# Side-chain recognition between a nanobody and a DUF3617 family protein

The starting design is a 112-residue nanobody that sits against a group of strands in its target, a DUF3617 family protein from Sphingomonadaceae. All structures and binding effects described here are computed, and only experiment could confirm them.

Target sequence: MAVMLAATLLGPALASAMPPVRDAVLPRLAVLGRIQPGLWALRDREPDGRTRQQCIVDPDMFVQLAHPGPRCQRFVIDDQPVTGTVHYSCPGAGHGRTTIRLETPALIQIDSQGVTAGAPFSMAVEGRRLGDCPAAGRRRR

Starting nanobody sequence: EVQLVESGGGLVQAGGSLRLSCVASGITIEDNAMAWYRQPPGNERDWVATIWFGFTSYADSVKGRFTVSRDNAKNTLYLQMNSLEPEDTATYYCWDNKNKIWGQGTLVTVSS

Folding the sequences together gives this model.
């Protein structure tokens, strides 16, 4: 049976000339390269914060939690080994500014704010890695 | 200690103008998405305008008549309201989206 491979982080292409490849999205922030893909628990840090689980095949997905879907245009604001800030722009849908802070390779803090459909949004999320993503379509028994 | 305080509301005739101010203290608003909301009498609070860095956006009902701006040196958010209509009658609130803080509100009454 097909073995579900753990999603691996592709090394960033930090060359001055950006590759024209539209199908592959490489992490731009150093902090994203330190985060393991897998199944993550995402907890809102607000009072009575809800927790959900999400399979994160690419840590780049943490940048746009408020605008899920195709990777939007990115502008790096600050790029440190364990913290990074990026502004992203999704024409027609909005834009945001996300800060990711790595506490451990399996524990991160995500702060994002911006606009969606013109109105403001904000989120403050704690992510904890639970393990590997479940095998999709895996029938077992 | 952290406050948003609106001012500039009042009674104005239709077609008139008002400028609302929202002074922030205890926080710096420069990097935050800031917004104006309004609550018409007997209704829910409605979004009016957003400013974040250089980006601004407006509810359809106020586009072309209202302008949101801010002065980062004064830590103050503004709403310039022109061509006021009776339907603009509401309590106007300043919102700091990052810190999730409302101001106390300022009443605008537009008479016909």
């Amino acid at each position: 049976m097909a073995v579900m491979l753990a999603a691996t982080l592709l090394g960033p292409a930090l060359a001055s000339a950006m590759p024209p490849v539209r199908d592959a999205v490489l992490p731009r922030l150093a902090v994203l390269g330190r985060i393991q893909p897998g199944l993550w628990a995402l907890r809102d840090r607000e009072p009575d914060g809800r927790t959900r689980q999400q399979c994160i095949v690419d840590p780049d997905m943490f940048v746009q939690l408020a605008h899920p879907g195709p990777r939007c245009q990115r502008f790096v604001i600050d790029d440190q080994p364990v913290t990074g800030t990026v502004h992203y722009s999704c024409p027609g849908a909005g834009h945001g500014r996300t800060t990711i802070r790595l506490e451990t390779p399996a524990l991160i803090q995500i702060d994002s704010q911006g606009v969606t459909a013109g109105a403001p949004f904000s989120m403050a999320v704690e992510g904890r890695r639970l393990g590997d993503c479940p095998a999709a379509g895996r029938r077992r028994r | 200690e952290v406050q948003l305080v609106e001012s500039g509301g009042g009674l104005v005739q239709a077609g008139g103008s008002l400028r609302l101010s929202c002074v922030a203290s205890g926080i710096t608003i420069e990097d935050n998405a800031m917004a104006w909301y309004r609550q018409p009498p007997g209704n829910e609070r409605d979004w009016v305008a957003t400013i974040w860095f250089g980006f601004t956006s407006y509810a359809d009902s106020v586009k072309g008549r209202f302008t949101v701006s801010r002065d980062n040196a004064k830590n103050t958010l503004y709403l310039q309201m022109n061509s006021l209509e009776p339907e603009d009658t509401a309590t106007y609130y300043c919102w700091d989206n990052k810190n999730k803080i409302w101001g106390q509100g300022t009443l605008v009454t537009v008479s016909s």

Numbering runs sequentially along each chain rather than following an antibody scheme. The binder's CDR2 loop lays W52 across target residues H87, H95, G96, R97, Q113 and G114, with F53 and F55 alongside. Its CDR1 backbone hydrogen-bonds to target Q113, framework residue W47 covers target G118 and A119, and CDR3 reaches target P120, F121 and E46. This design is the first lead.

1. The first design replaces N with M at position 97 in CDR3. The asparagine rests on target P120 and F121 and hydrogen-bonds to the F121 backbone. Predicted affinity falls below that of the current lead. No reliable pose emerges, perhaps because methionine cannot make the same hydrogen bond.

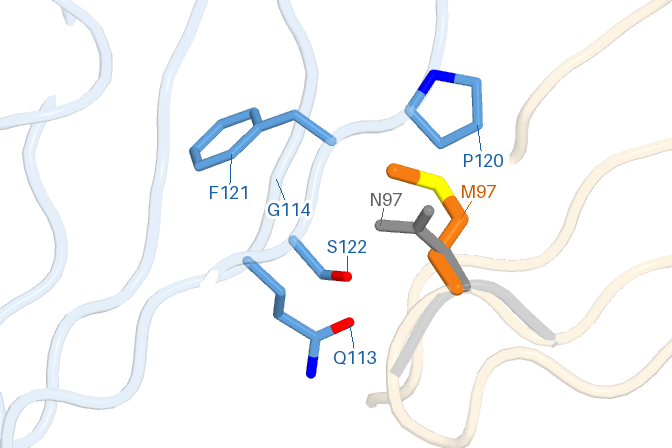
N to M at position 97, overlaid on the lead's pose near target P120 and F121, with the old side chain gray, the new one orange and target residues blue. These views use one predicted model apiece and draw its polar contacts as dashes; only those that persist from model to model count as bonds in the text.

2. The same asparagine, beside target P120 and F121, is changed from N to F at position 97. In the model, this variant engages the target less strongly than the current lead. Its placement is uncertain. In this setting, an aromatic ring apparently does not make up for the lost polar contact.

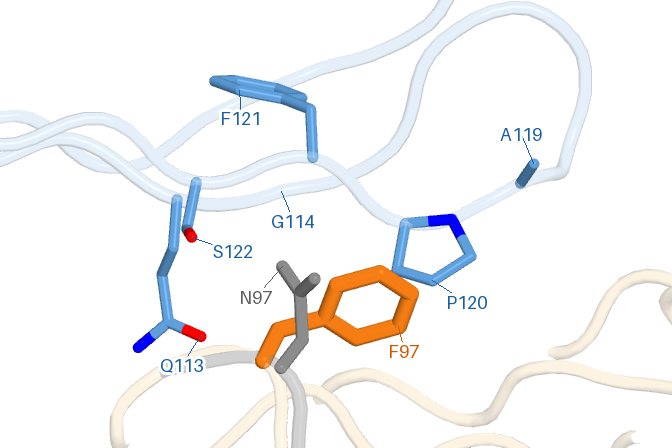
N to F at position 97, overlaid on the lead's pose near target Q113, P120 and F121.

3. Three replacements come together: D to H at position 31, W to K at 52 and F to W at 55. The backbone of D31 bonds to target Q113, W52 spans the patch around target G96, and F55 touches target H95. The computed outcome is negative for binding, and no dependable pose results. A lysine near target R97 may be repelled, but the three effects cannot be separated.

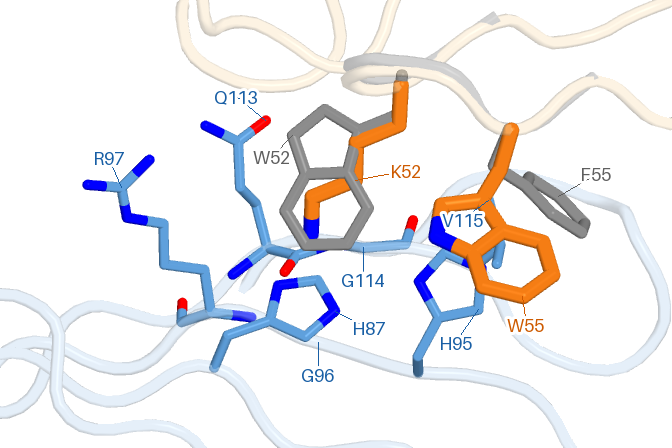
W to K at position 52 and F to W at 55, overlaid near target H87, H95 and R97.

4. This design combines W to L at position 52, F to N at 55 and N to R at 97. The old residues contact the target's G96 patch, H95 and F121, respectively. The model expects binding to fall and finds no convincing arrangement. Losing two rings and the asparagine's hydrogen bond at once may remove too much support.

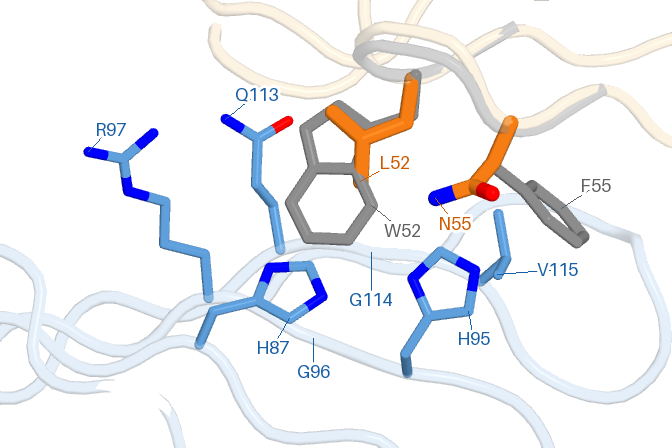
W to L at position 52 and F to N at 55, overlaid near target H87, H95 and R97.

5. The replacements are A to V at position 33, F to N at 53 and S to H at 57. The backbone of A33 bonds to target Q113, F53 leans on target R97, and S57 touches target G118 and bonds to its backbone. The variant is a stronger predicted binder and becomes the current lead. V33 now meets target G114 and P120, H57 covers target V115 and G118, and N53 only grazes target R97. The binder's W95 also gains contact with P120. Added nonpolar packing is a plausible cause, though no single replacement can take the credit.

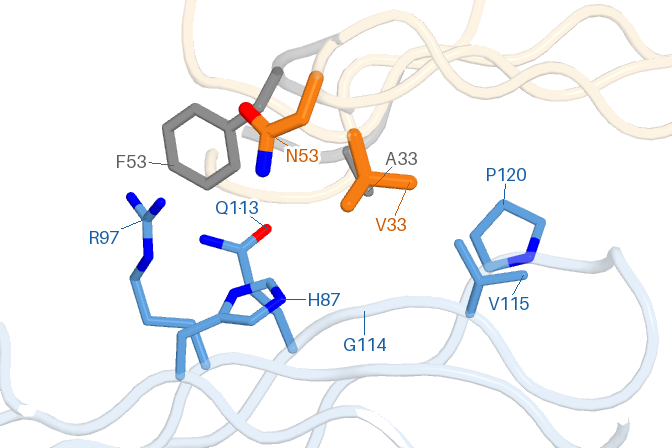
A to V at position 33 and F to N at 53, with target R97, G114 and P120.

6. Next come H to W at position 57, K to S at 98 and K to S at 100. H57 lies on target V115 and G118, K98 brushes target Q113, and K100 forms a salt bridge with target E46 and a hydrogen bond with target S122. Predicted affinity drops far below the current lead's, with no trustworthy pose. Crowding at 57 or loss of the salt bridge could each contribute.

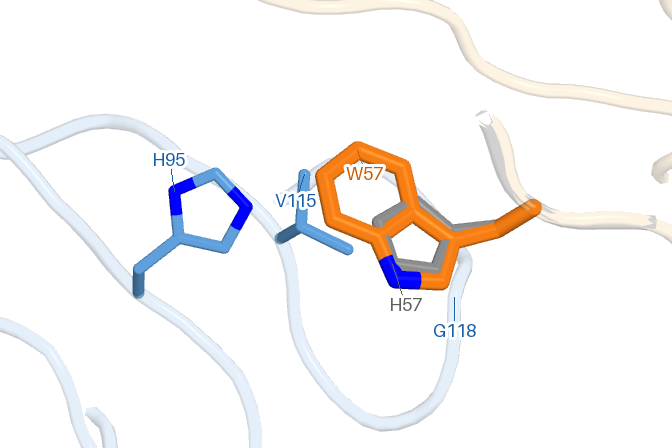
H to W at position 57, overlaid near target H95, V115 and G118.

7. A single replacement, A to I at position 35, enlarges a side chain that rests on target P120. The variant is predicted to engage the target much less strongly than the current lead. It cannot be placed reliably, possibly because the space by the proline is too tight for a branched side chain.

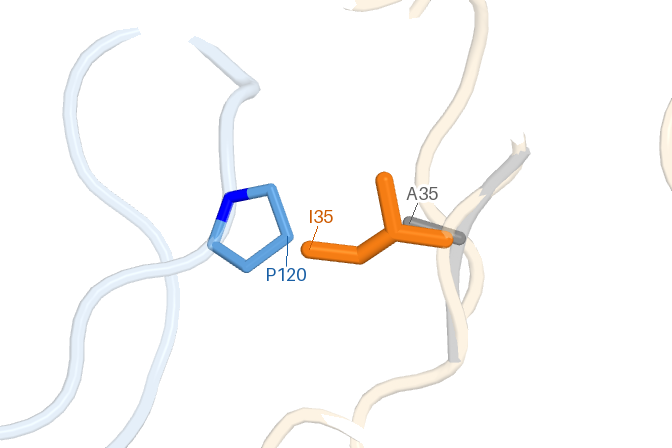
A to I at position 35, overlaid beside target P120.

8. This design carries D to E at position 31, A to V at 35 and W to E at 95. D31 has no consistent contact in the current lead, while A35 and W95 both lie against target P120. The computed outcome is strongly negative for binding, and the pose is unresolved. Both added bulk and a charge are plausibly poor neighbours for the nonpolar proline ring, though neither is tested alone here.

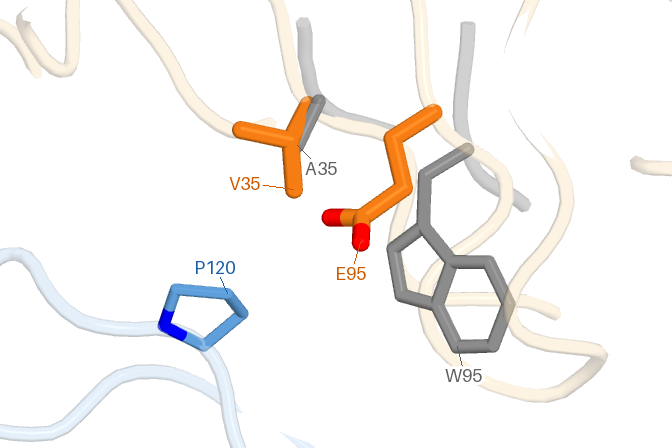
W to E at position 95 and A to V at 35, beside target P120.

9. The replacement N to R at position 53 alters a residue that makes only glancing contact with target R97. The model expects binding to fall sharply and settles on no clear pose. Repulsion between the two arginines is a reasonable explanation.

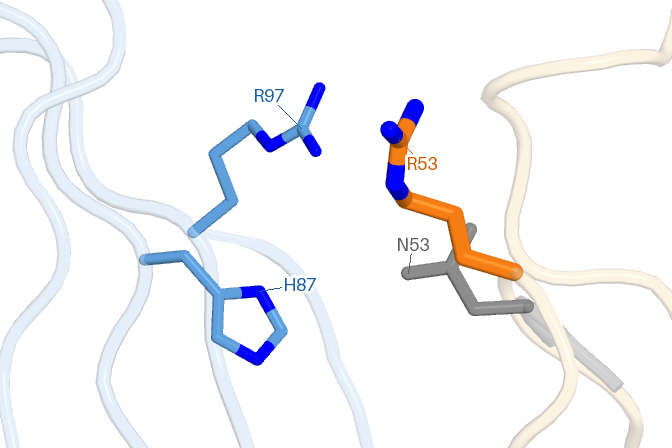
N to R at position 53, with target H87 and R97.

10. The replacement W to I at position 52 exchanges the ring that covers target H87, H95, G96, R97 and G114. Set against the current lead, the variant is a far stronger predicted binder and takes its place. I52 keeps contact with target H87, G96 and R97, and the nanobody shifts. The backbone of D31 now bonds to target R97, and V33 moves from target G114 and P120 onto R97 and Q113. A35 also leaves P120. The smaller side chain probably allows a better seating of the neighbouring loops, so the broad contact of the tryptophan need not have meant a good fit.

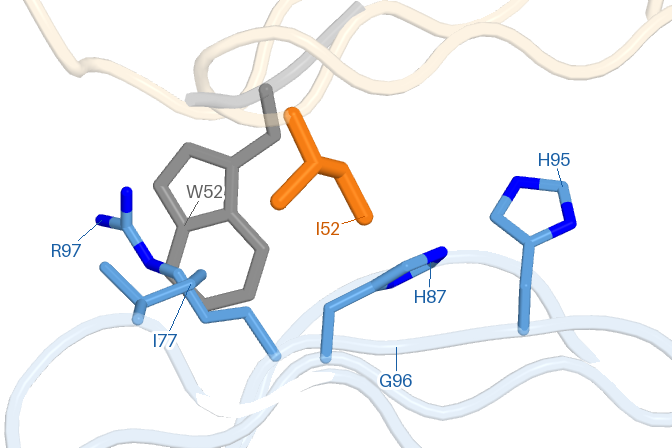
W to I at position 52, with the old binder overlaid on the new pose near target H87, G96 and R97.

11. In the current lead, the binder's N53 touches target I77 and hydrogen-bonds to target R97. This design changes N to D at position 53. Predicted affinity diminishes. D53 forms a salt bridge with R97 and F55 picks up target I77, but V33 loses R97, and binder residues N97 and K98 lose their contacts with target Q113. The new charge pair seems not to repay those losses and the cost of taking a carboxylate out of water.

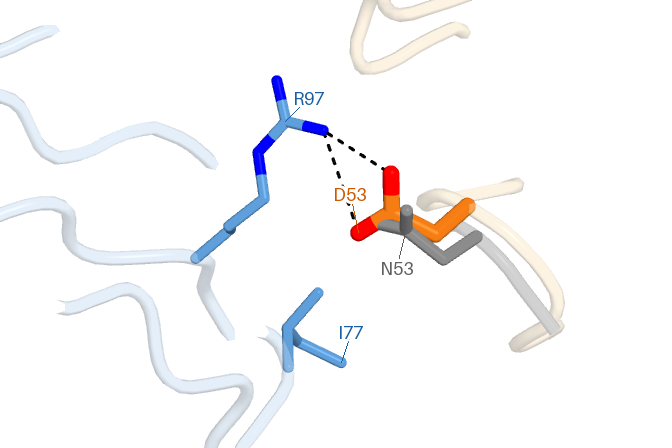
N to D at position 53, with target I77 and R97.

12. Three replacements are made around target R97: D to L at position 31, I to T at 52 and N to L at 53. The D31 backbone and N53 both bond to that arginine, and I52 lies against it and target H87 and G96. The modelled variant engages the target far less strongly than the current lead. Neither leucine holds a lasting contact, and T52 only skims target H95 and V115. The binder shifts, gaining contacts at target G118 and A119, while V33 leaves R97 and W47 leaves H95 and V115. Losing the hold around R97 is the likely collective cause.

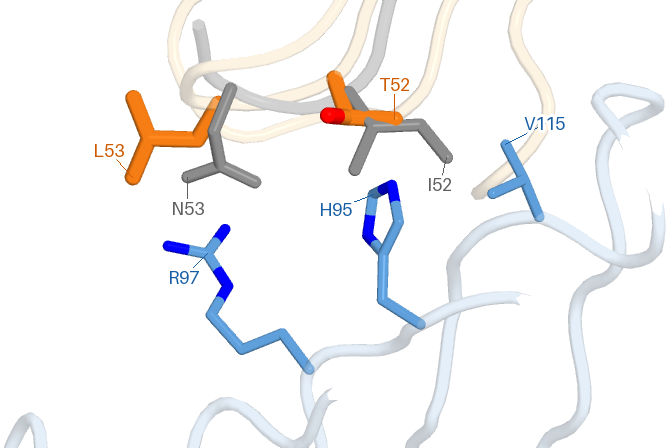
I to T at position 52 and N to L at 53, with the old binder overlaid on the new pose near target H95, R97 and V115.

13. The replacement N to F at position 97 is now made in the current lead, where the asparagine touches target Q113 and bonds to the backbone of target F121. The computed outcome is positive for binding, and this design becomes the lead. F97 lies across target Q113, G114 and P120. The binder's Y37 gains a hydrogen bond to the target G118 backbone, while K98 loses its backbone bond to Q113. The same replacement lowered predicted binding in design 2. The intervening shift, which drew V33 off G114 and P120, may have opened room for the ring.

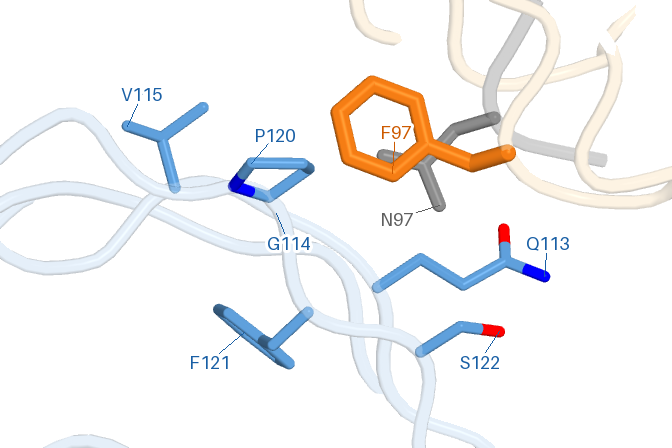
N to F at position 97, with target Q113, G114 and P120.

14. This design joins D to E at position 31, I to F at 52 and F to W at 55. The D31 backbone bonds to target R97, I52 sits on target H87, G96 and R97, and F55 contacts target F75 and H87. The model expects a steep fall in binding and yields no credible pose. Two larger side chains may overcrowd the area around H87, although their individual roles are unknown.

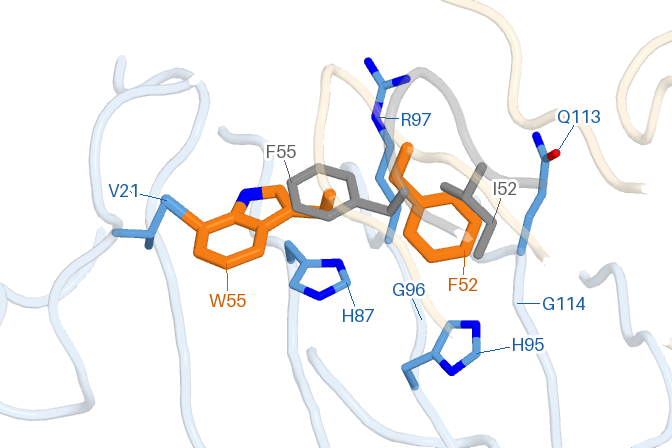
I to F at position 52 and F to W at 55, with target H87, H95, G96 and R97.

15. The replacement I to L at position 52 swaps in an isomer for the side chain touching target H87, G96 and R97. The variant is a much weaker predicted binder than the current lead. L52 retains only H87. Isoleucine branches closer to the backbone than leucine does, which suggests that shape matters here beyond size and hydrophobicity.

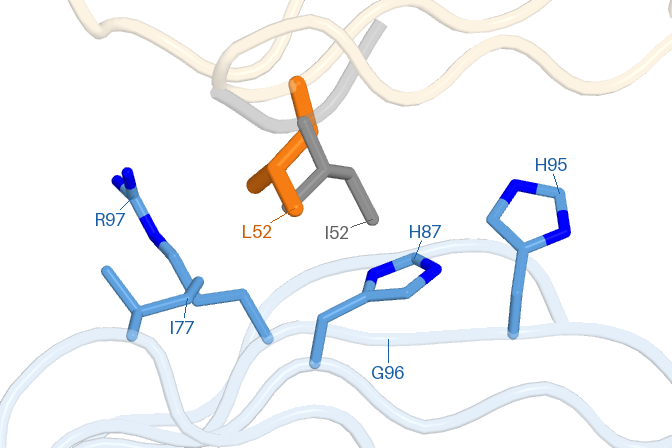
I to L at position 52, with target H87, G96 and R97.

16. The replacement F to I at position 55 changes the residue lying against target F75 and H87. Predicted affinity is greatly diminished versus the current lead. I55 touches the same two residues, so the contacts alone do not explain the drop. A flat aromatic ring may suit these two target rings better.

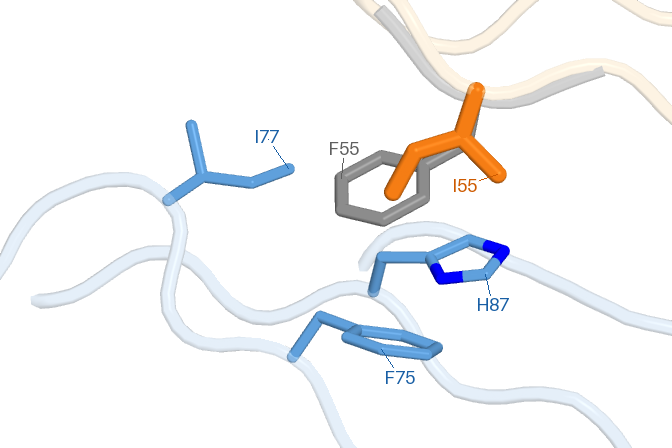
F to I at position 55, with target F75, I77 and H87.

Design 13 is the best overall, with a confidently modelled interface and far stronger predicted binding than the start. It carries A to V at position 33, W to I at 52, F to N at 53, S to H at 57 and N to F at 97.

Final nanobody sequence: EVQLVESGGGLVQAGGSLRLSCVASGITIEDNVMAWYRQPPGNERDWVATIINGFTHYADSVKGRFTVSRDNAKNTLYLQMNSLEPEDTATYYCWDFKNKIWGQGTLVTVSS

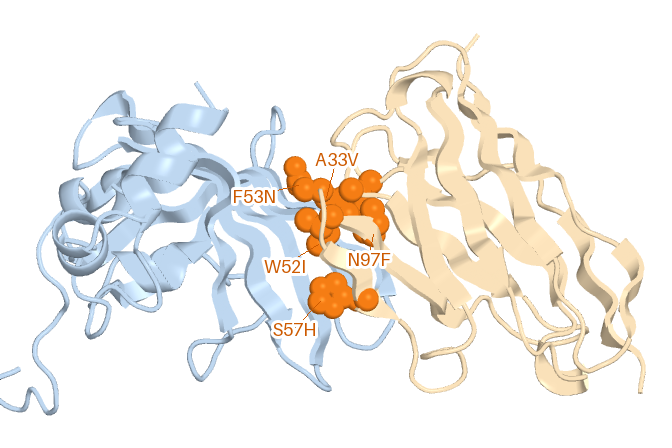
The final complex, with the target pale blue, the binder pale orange and side chains that differ from the start as orange spheres.

The predictions favor a binder that holds two neighbouring areas of this target. Around target H87, G96 and R97, they favor the compact, branched isoleucine at binder position 52, a neutral hydrogen-bonding asparagine at 53 and a phenylalanine at 55 reaching target F75. The D31 backbone and V33 complete the hold on R97, while binder T50 and H57 hydrogen-bond to target H95 and H87, respectively. In the second area, from target Q113 to P120, the favored surface is aromatic. Binder W47 covers target V115 and G118, Y37 bonds to the G118 backbone, and Y37, W95 and F97 gather around P120. The ring at 97 is favored only in the later design, with its shifted pose.

The predictions argue against either charge at position 53, tryptophan or leucine at 52, and isoleucine in place of the ring at 55. Added bulk at 35 is also disfavored, although it was tested only before the pose shifted.